# Varying a minibinder against ribosomal protein eL30

An arginine marks this site, sitting in a loop just after a tyrosine and a phenylalanine. The target was large ribosomal subunit protein eL30 from Pentapetalae, and the binder an 88-residue minibinder.

Target sequence: MVAAKKTKKTHESINSRLALVMKSGKFTLGYKTVLESLRSNKGKLIIIANNCPPLRKSEIEYYAMLAKVGVHHYNGNNVDLGTACGKYFRVCCLSIIDAGDSDIIKSIPGDH

Starting binder: SDEDDDPNVPITTEEFEELMQETGEAIIKGIRLAKRKGDRRAYRLLRRMLRTVRNTDVDDEESTEHKRILYRLKRKARRRLAQGLTVN

In silico complex, binder last:
């Protein structure tokens, strides 16, 4: 029997929520701008592709911890994440500054 | 305009994102046209060009080689669109 997309446990995929952020919100793409968003306390949620280089991933996680910003490890590579953002290029990580009409920040697993 | 696309001139991250996106859009338009016309050779070539763009990371703006390749692909894709419009 086909076991639908039970791993999401939502009515809507993260890709759909990301698309809404791209349409209605504010964000930055790429390692340098993600770090900048964390240093300036503008980032609200960080998303990292599953093939982000380990050193880069660790640095992002460290800055996110200091800024008390959640990190979501995207279930896809940097091609998949770029496509989810409506881009033709690869995106290894991104920072959501303003979710706009999306509930992506509320839908990320966590203590809150 | 593309009139002074010089890969040796530094560009910002935002400008590099724009270059990658514009190049990809031009190639996609070419792919759609090739598909409508059943032009398998153009389709395959344009798909290969698209793969080159998809292999570009947003953090690669400092690479002169990447910028050179992207400028060339954008020009080639736009030229093929013009040729496709005149083929029929």
């Amino acid at each position: 029997m086909v076991a639908a997309k039970k791993t999401k446990k939502t009515h809507e995929s993260i890709n759909s929520r990301l698309a809404l952020v791209m349409k209605s919100g504010k964000f930055t793409l790429g390692y340098k701008t993600v770090l900048e968003s964390l240093r300036s306390n503008k980032g609200k949620l960080i998303i990292i592709a599953n093939n982000c280089p380990p050193l880069r991933k660790s640095e992002i996680e460290y800055y996110a911890m200091l800024a008390k910003v959640g990190v979501h490890h995207y279930n896809g590579n940097n091609v998949d994440l770029g496509t989810a953002c409506g881009k033709y290029f690869r995106v290894c990580c991104l920072s959501i500054i303003d979710a706009g009409d999306s509930d992506i920040i509320k839908s990320i697993p966590g203590d809150h | 305009s593309d009139e002074d696309d010089d890969p040796n001139v530094p560009i910002t991250t935002e400008e590099f994102e724009e270059l990658m996106q514009e190049t990809g859009e031009a190639i996609i338009k070419g792919i759609r046209l090739a598909k409508r016309k059943g032009d398998r050779r153009a389709y395959r070539l344009l798909r290969r060009m698209l793969r080159t763009v998809r292999n570009t990371d947003v953090d690669d703006e400092e690479s002169t080689e990447h910028k050179r390749i992207l400028y060339r692909l954008k020009r080639k894709a736009r030229r093929r669109l013009a040729q496709g419009l005149t083929v029929n």

All structures and binding effects here came from computation, not experiment.

Initially, the binder's first helix lay against target Y88 and F89, while the end of its second helix and the following loop ran past target R90. Each candidate was made from the parent sequence, meaning the best design so far. Residues are the binder's unless labelled as the target's.

## 1. T13D+R54Q+N55D+E61Y

T13 rested on target T33, N55 and the backbone of R54 hydrogen-bonded to target R90, and E61 grazed target K32. Honestly, this mutant looked like a step backward in the prediction. No reliable pose emerged, and the four mutations could not be judged separately.

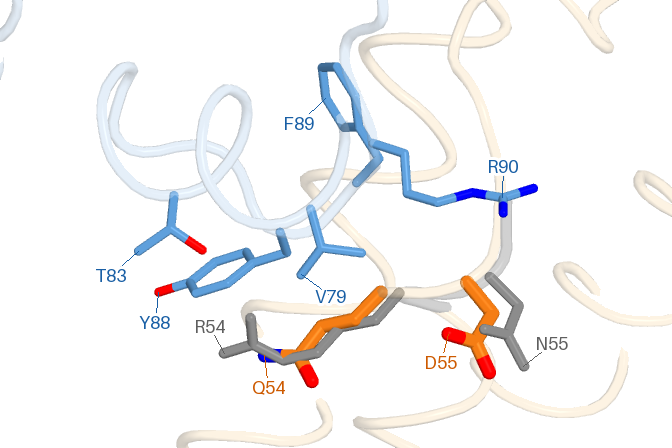
R54Q and N55D near target Y88, F89 and R90, with old side chains gray, new ones orange and target residues blue. Here and below, any dashes link polar atoms that lie close in one sampled model; a bond that most other predictions lack is treated as absent in the text.

## 2. T56I

In the loop, T56 paired backbone to backbone with target R90. Under T56I, predicted binding was better, and this became the parent sequence. Isoleucine kept the same hydrogen bond, so the contacts did not explain the gain.

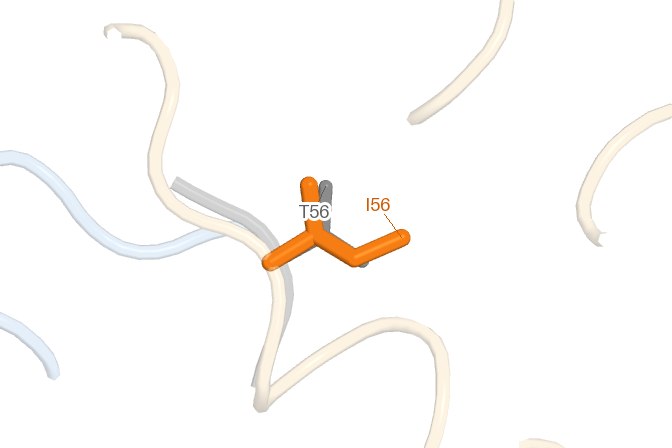
T56I, with no target residue near enough to draw.

## 3. E25V+R54L+I56M+D57E

E25 leaned on target Y88, the backbones of R54 and I56 bonded to target R90, and D57 contacted target N78 and R90. In this variant, modelled recognition was far poorer than in the parent sequence. It had no dependable pose, perhaps because several contacts were disturbed together.

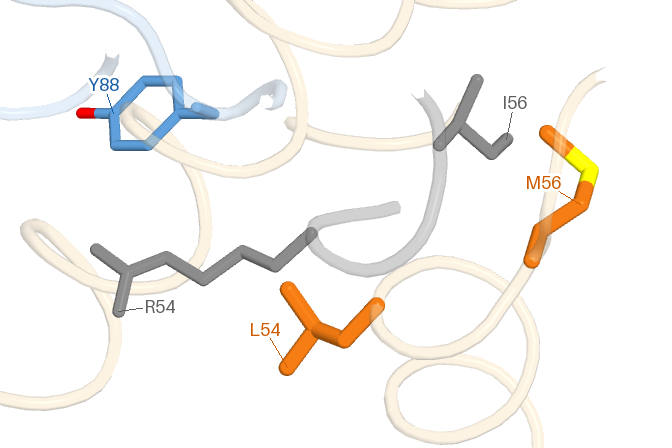
I56M and R54L with target Y88, the variant laid onto the parent's pose.

## 4. E17W

E17, on the first helix, packed against target F89. Tryptophan here was computed to be unfavorable for binding. It kept that contact and also reached target F27 and L29, so touching more hydrophobic surface was not enough. The indole may have been too bulky for the helix to sit comfortably.

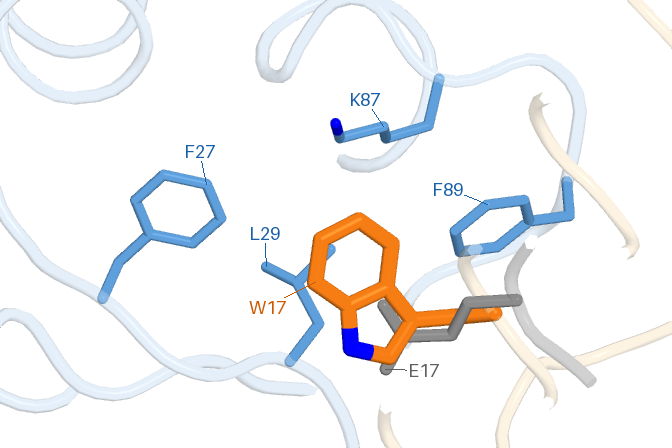
E17W among target F27, L29, K87 and F89.

## 5. D57N

Loop residue D57 hydrogen-bonded to target N78 and lay against target R90. The predicted effect of D57N on binding, judged against the parent sequence, was a large reduction. The binder could no longer be placed with confidence. Asparagine keeps roughly the shape of aspartate but is neutral and trades an acceptor for a donor, suggesting that the carboxylate mattered beside the target's arginine.

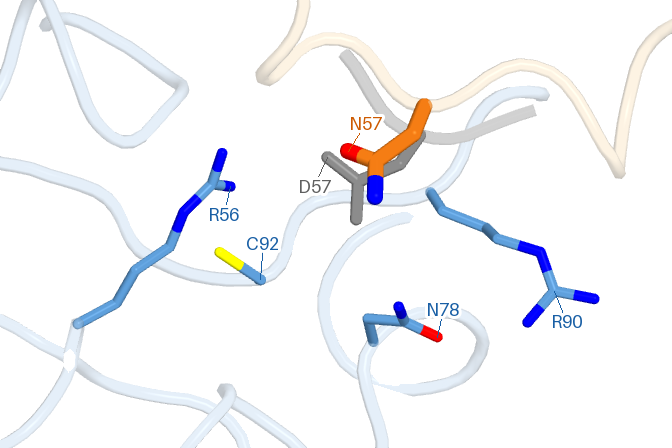
D57N with target R56, N78, R90 and C92.

## 6. V58Y

V58 nestled against target F89 and V91 while its backbone bonded to that of target R90. The V58Y mutant looked like a long step backward in the modelling. No convincing pose remained. A tyrosine ring probably needed more room than valine had, which could have pried the paired backbones apart.

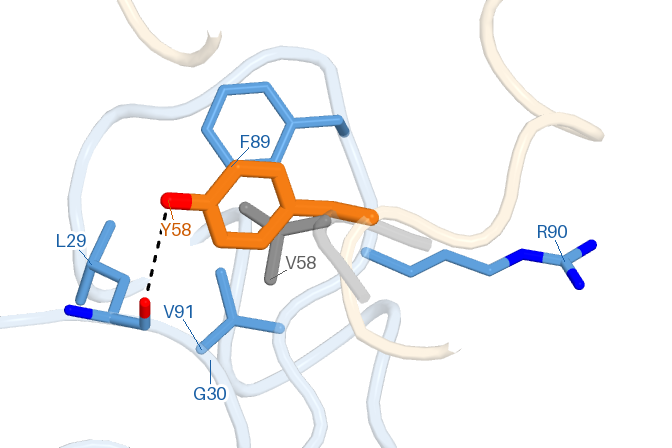
V58Y with target L29, G30, F89, R90 and V91.

## 7. L33R

L33, on the first helix, had no consistent contact with the target. Under L33R, computed binding was essentially unaffected, and the parent sequence stayed. Arginine found no steady partner either, as one might expect outside the interface.

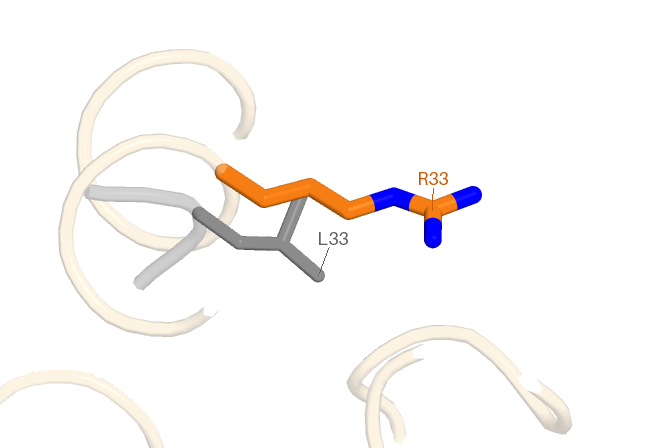
L33R, with no target residue within drawing range.

## 8. E25Q+I56V+E61D+E62P

E25 touched target Y88, I56 bonded to the backbone of target R90, E61 brushed target K32, and E62 had no regular partner. In this variant, predicted recognition fell far below that of the parent sequence. No trustworthy pose was found. Proline might have distorted the loop, but no mutation was isolated.

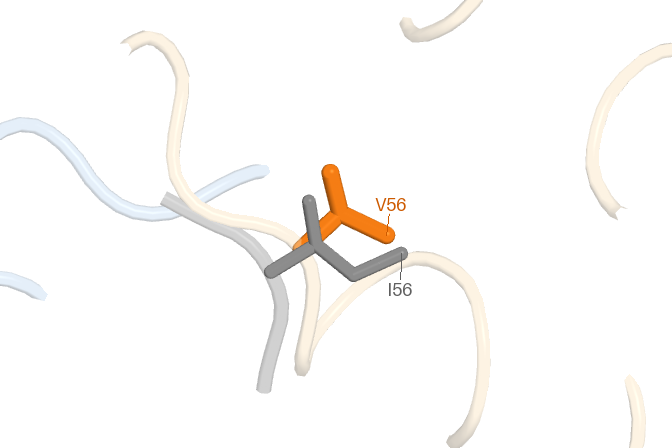
I56V, with no target residue close enough to show.

## 9. Q21F

From the first helix, Q21 hydrogen-bonded to the backbone of target G86 and Y88 and packed against target K87 and Y88. Q21F came out as strongly unfavorable for modelled binding. The pose became uncertain. Phenylalanine cannot replace an amide's hydrogen bonds, so the helix likely lost a polar anchor on the target loop.

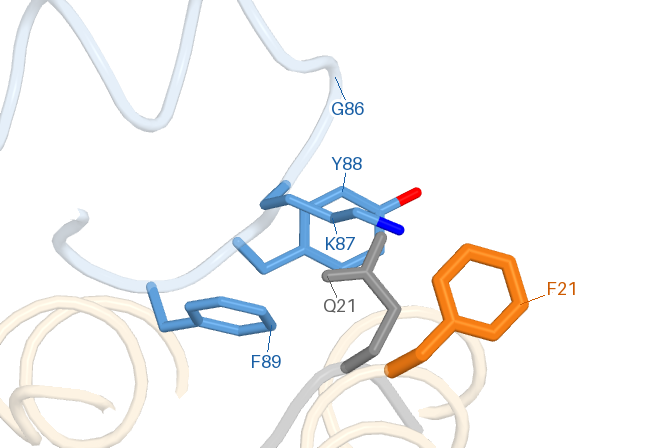
Q21F beside target G86, K87, Y88 and F89.

## 10. E17V+E25F+N55Q+V58D

E17 and E25 met target F89 and Y88, respectively. N55 and the V58 backbone bonded to target R90, while the valine side chain touched target F89 and V91. The computed effect on binding was a steep reduction. No pose was dependable. Putting a charge into the greasy setting of V58 was one plausible cause, untested alone.

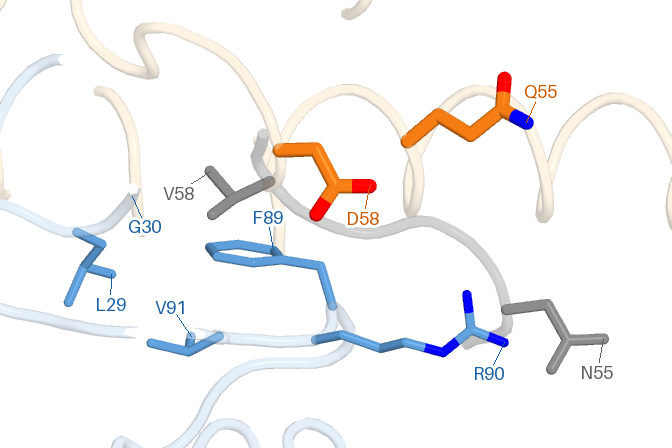
V58D and N55Q with target L29, F89, R90 and V91.

## 11. E17A

The parent sequence still held E17 against target F89. Frankly, the E17A mutant looked like a major improvement in the prediction, and it was carried forward with T56I. Alanine still touched that ring, and T13 regained its contact with target T33. Given the tryptophan result, a small, uncharged, helix-friendly residue probably let the helix settle better.

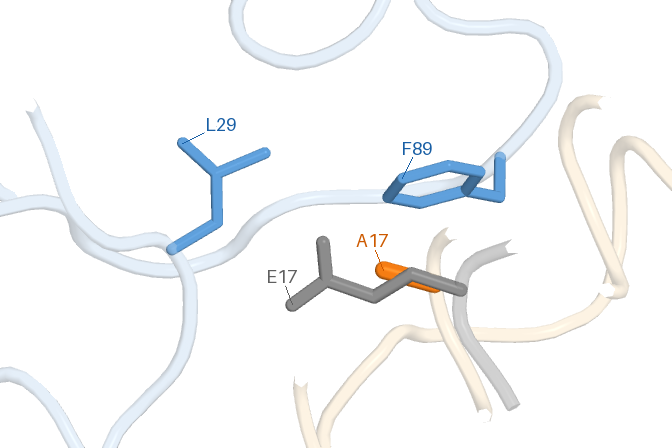
E17A next to target L29 and F89.

## 12. I56W

I56 met target R90 through a hydrogen bond between their backbones. Under I56W, binding was predicted to be worse. That bond survived, and D57 even added one to the backbone of target C92, so the contacts left the decline unexplained.

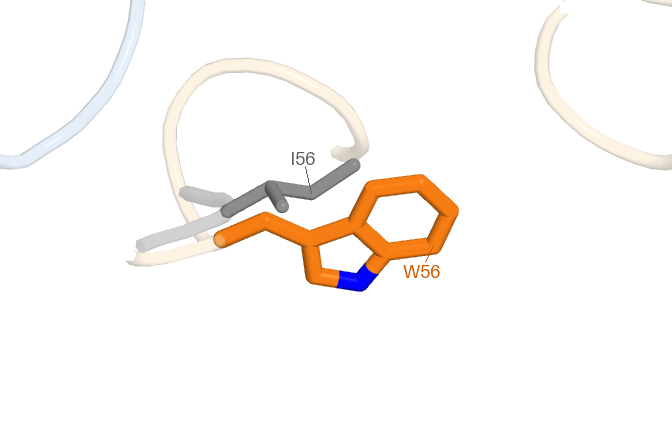
I56W, with no target residue near enough to appear.

## 13. M20L+I28M+N55S+E61Y

On the first helix, M20 and I28 rested on target F89 and Y88, respectively. N55 bonded to target R90, and E61 now lacked a steady partner. In this variant, modelled recognition improved over the parent sequence, and all four mutations were kept.

L20 and M28 preserved the packing on the aromatic rings, S55 only skimmed target R90, and Y61 both lay against and hydrogen-bonded to target K32. That contact may have helped, but the credit belonged to the set, and E61Y had also appeared in the lower-ranked first candidate.

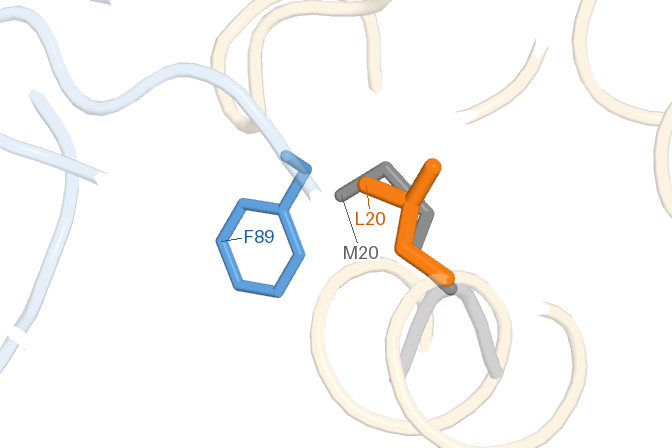
M20L beside target F89.

## 14. E14D+L20P+I56T+D57L

E14 lightly touched target T33, L20 sat on target F89, I56 and D57 contacted target R90, and D57 also bonded to target N78. This combination was computed to be highly unfavorable for binding. It yielded no reliable pose. A proline within the helix or the lost carboxylate at 57 could have contributed, as could undoing T56I.

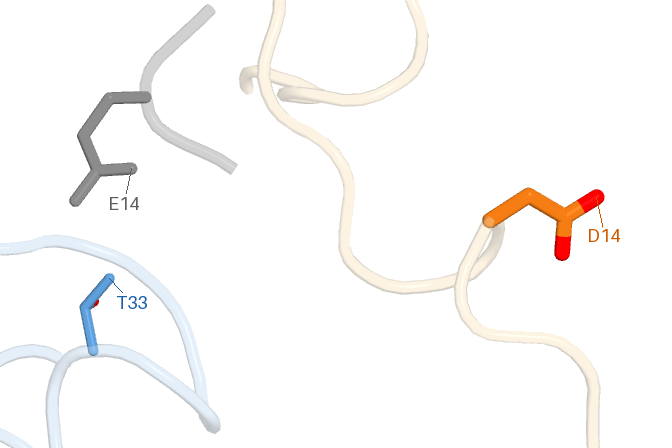
E14D near target T33, the variant laid onto the parent's pose.

## 15. T13V+E15Q+L20K+Y61F

T13, L20 and Y61 contacted target T33, F89 and K32, respectively, while E15 had no lasting partner. The predicted effect on binding, relative to the parent sequence, was a reduction. The binder adopted a different pose, in which none of the new residues steadily touched the target. Lysine may have been a poor substitute for leucine's nonpolar packing, and phenylalanine lacked tyrosine's hydroxyl, but neither was tested alone.

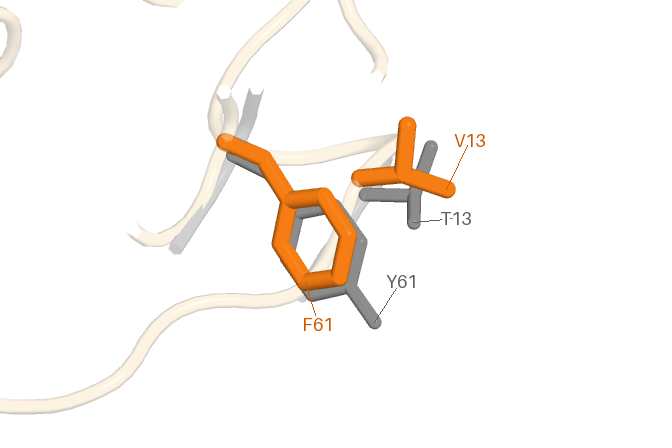
T13V and Y61F, the old binder laid onto the new pose, with no target residue close enough to draw.

## 16. Y61P

In the loop, Y61 held target K32 through packing and a hydrogen bond. The Y61P mutant looked like a large step backward in the computation. Proline made no steady contact. Although D59 gained packing against target R56, D57 slipped off target R90, and V58 lost both its contact with target L29 and its backbone bond to target R90. Proline's restricted backbone probably reshaped the loop, beyond simply removing the tyrosine.

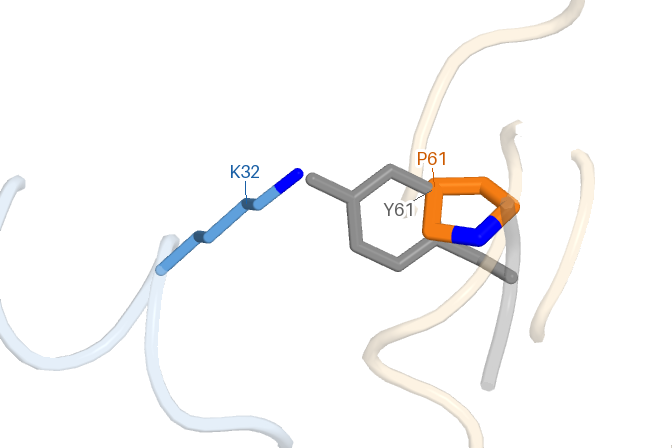
Y61P with target K32.

## The best design and what the target favors

Candidate 13 ranked highest, far above the start, and had a confidently predicted interface. It carried E17A+M20L+I28M+N55S+T56I+E61Y.

Final binder: SDEDDDPNVPITTEEFAELLQETGEAIMKGIRLAKRKGDRRAYRLLRRMLRTVRSIDVDDYESTEHKRILYRLKRKARRRLAQGLTVN

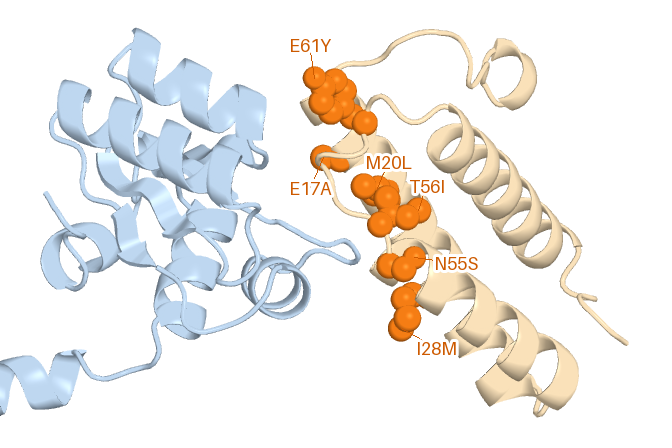
The final complex, with the target pale blue, the binder pale orange and side chains that differ from the start as orange spheres.

The predictions favored a first helix fitted closely to the target's aromatic pair: small A17 and aliphatic L20 on target F89, with E25 and M28 on target Y88, joined there by V53 from the second helix. Position 21 called for a hydrogen-bonding side chain, here glutamine, to reach the target backbone.

In the loop, they favored isoleucine at 56 and compact valine at 58, both paired with the backbone of target R90, and aspartate at 57 beside target N78. D59, never varied, formed a salt bridge with target R56 and bonded to the backbone of target Y31, while tyrosine at 61 engaged target K32. They argued against large aromatics at 17, 21, 56 and 58, against neutralizing D57, and against proline at 61.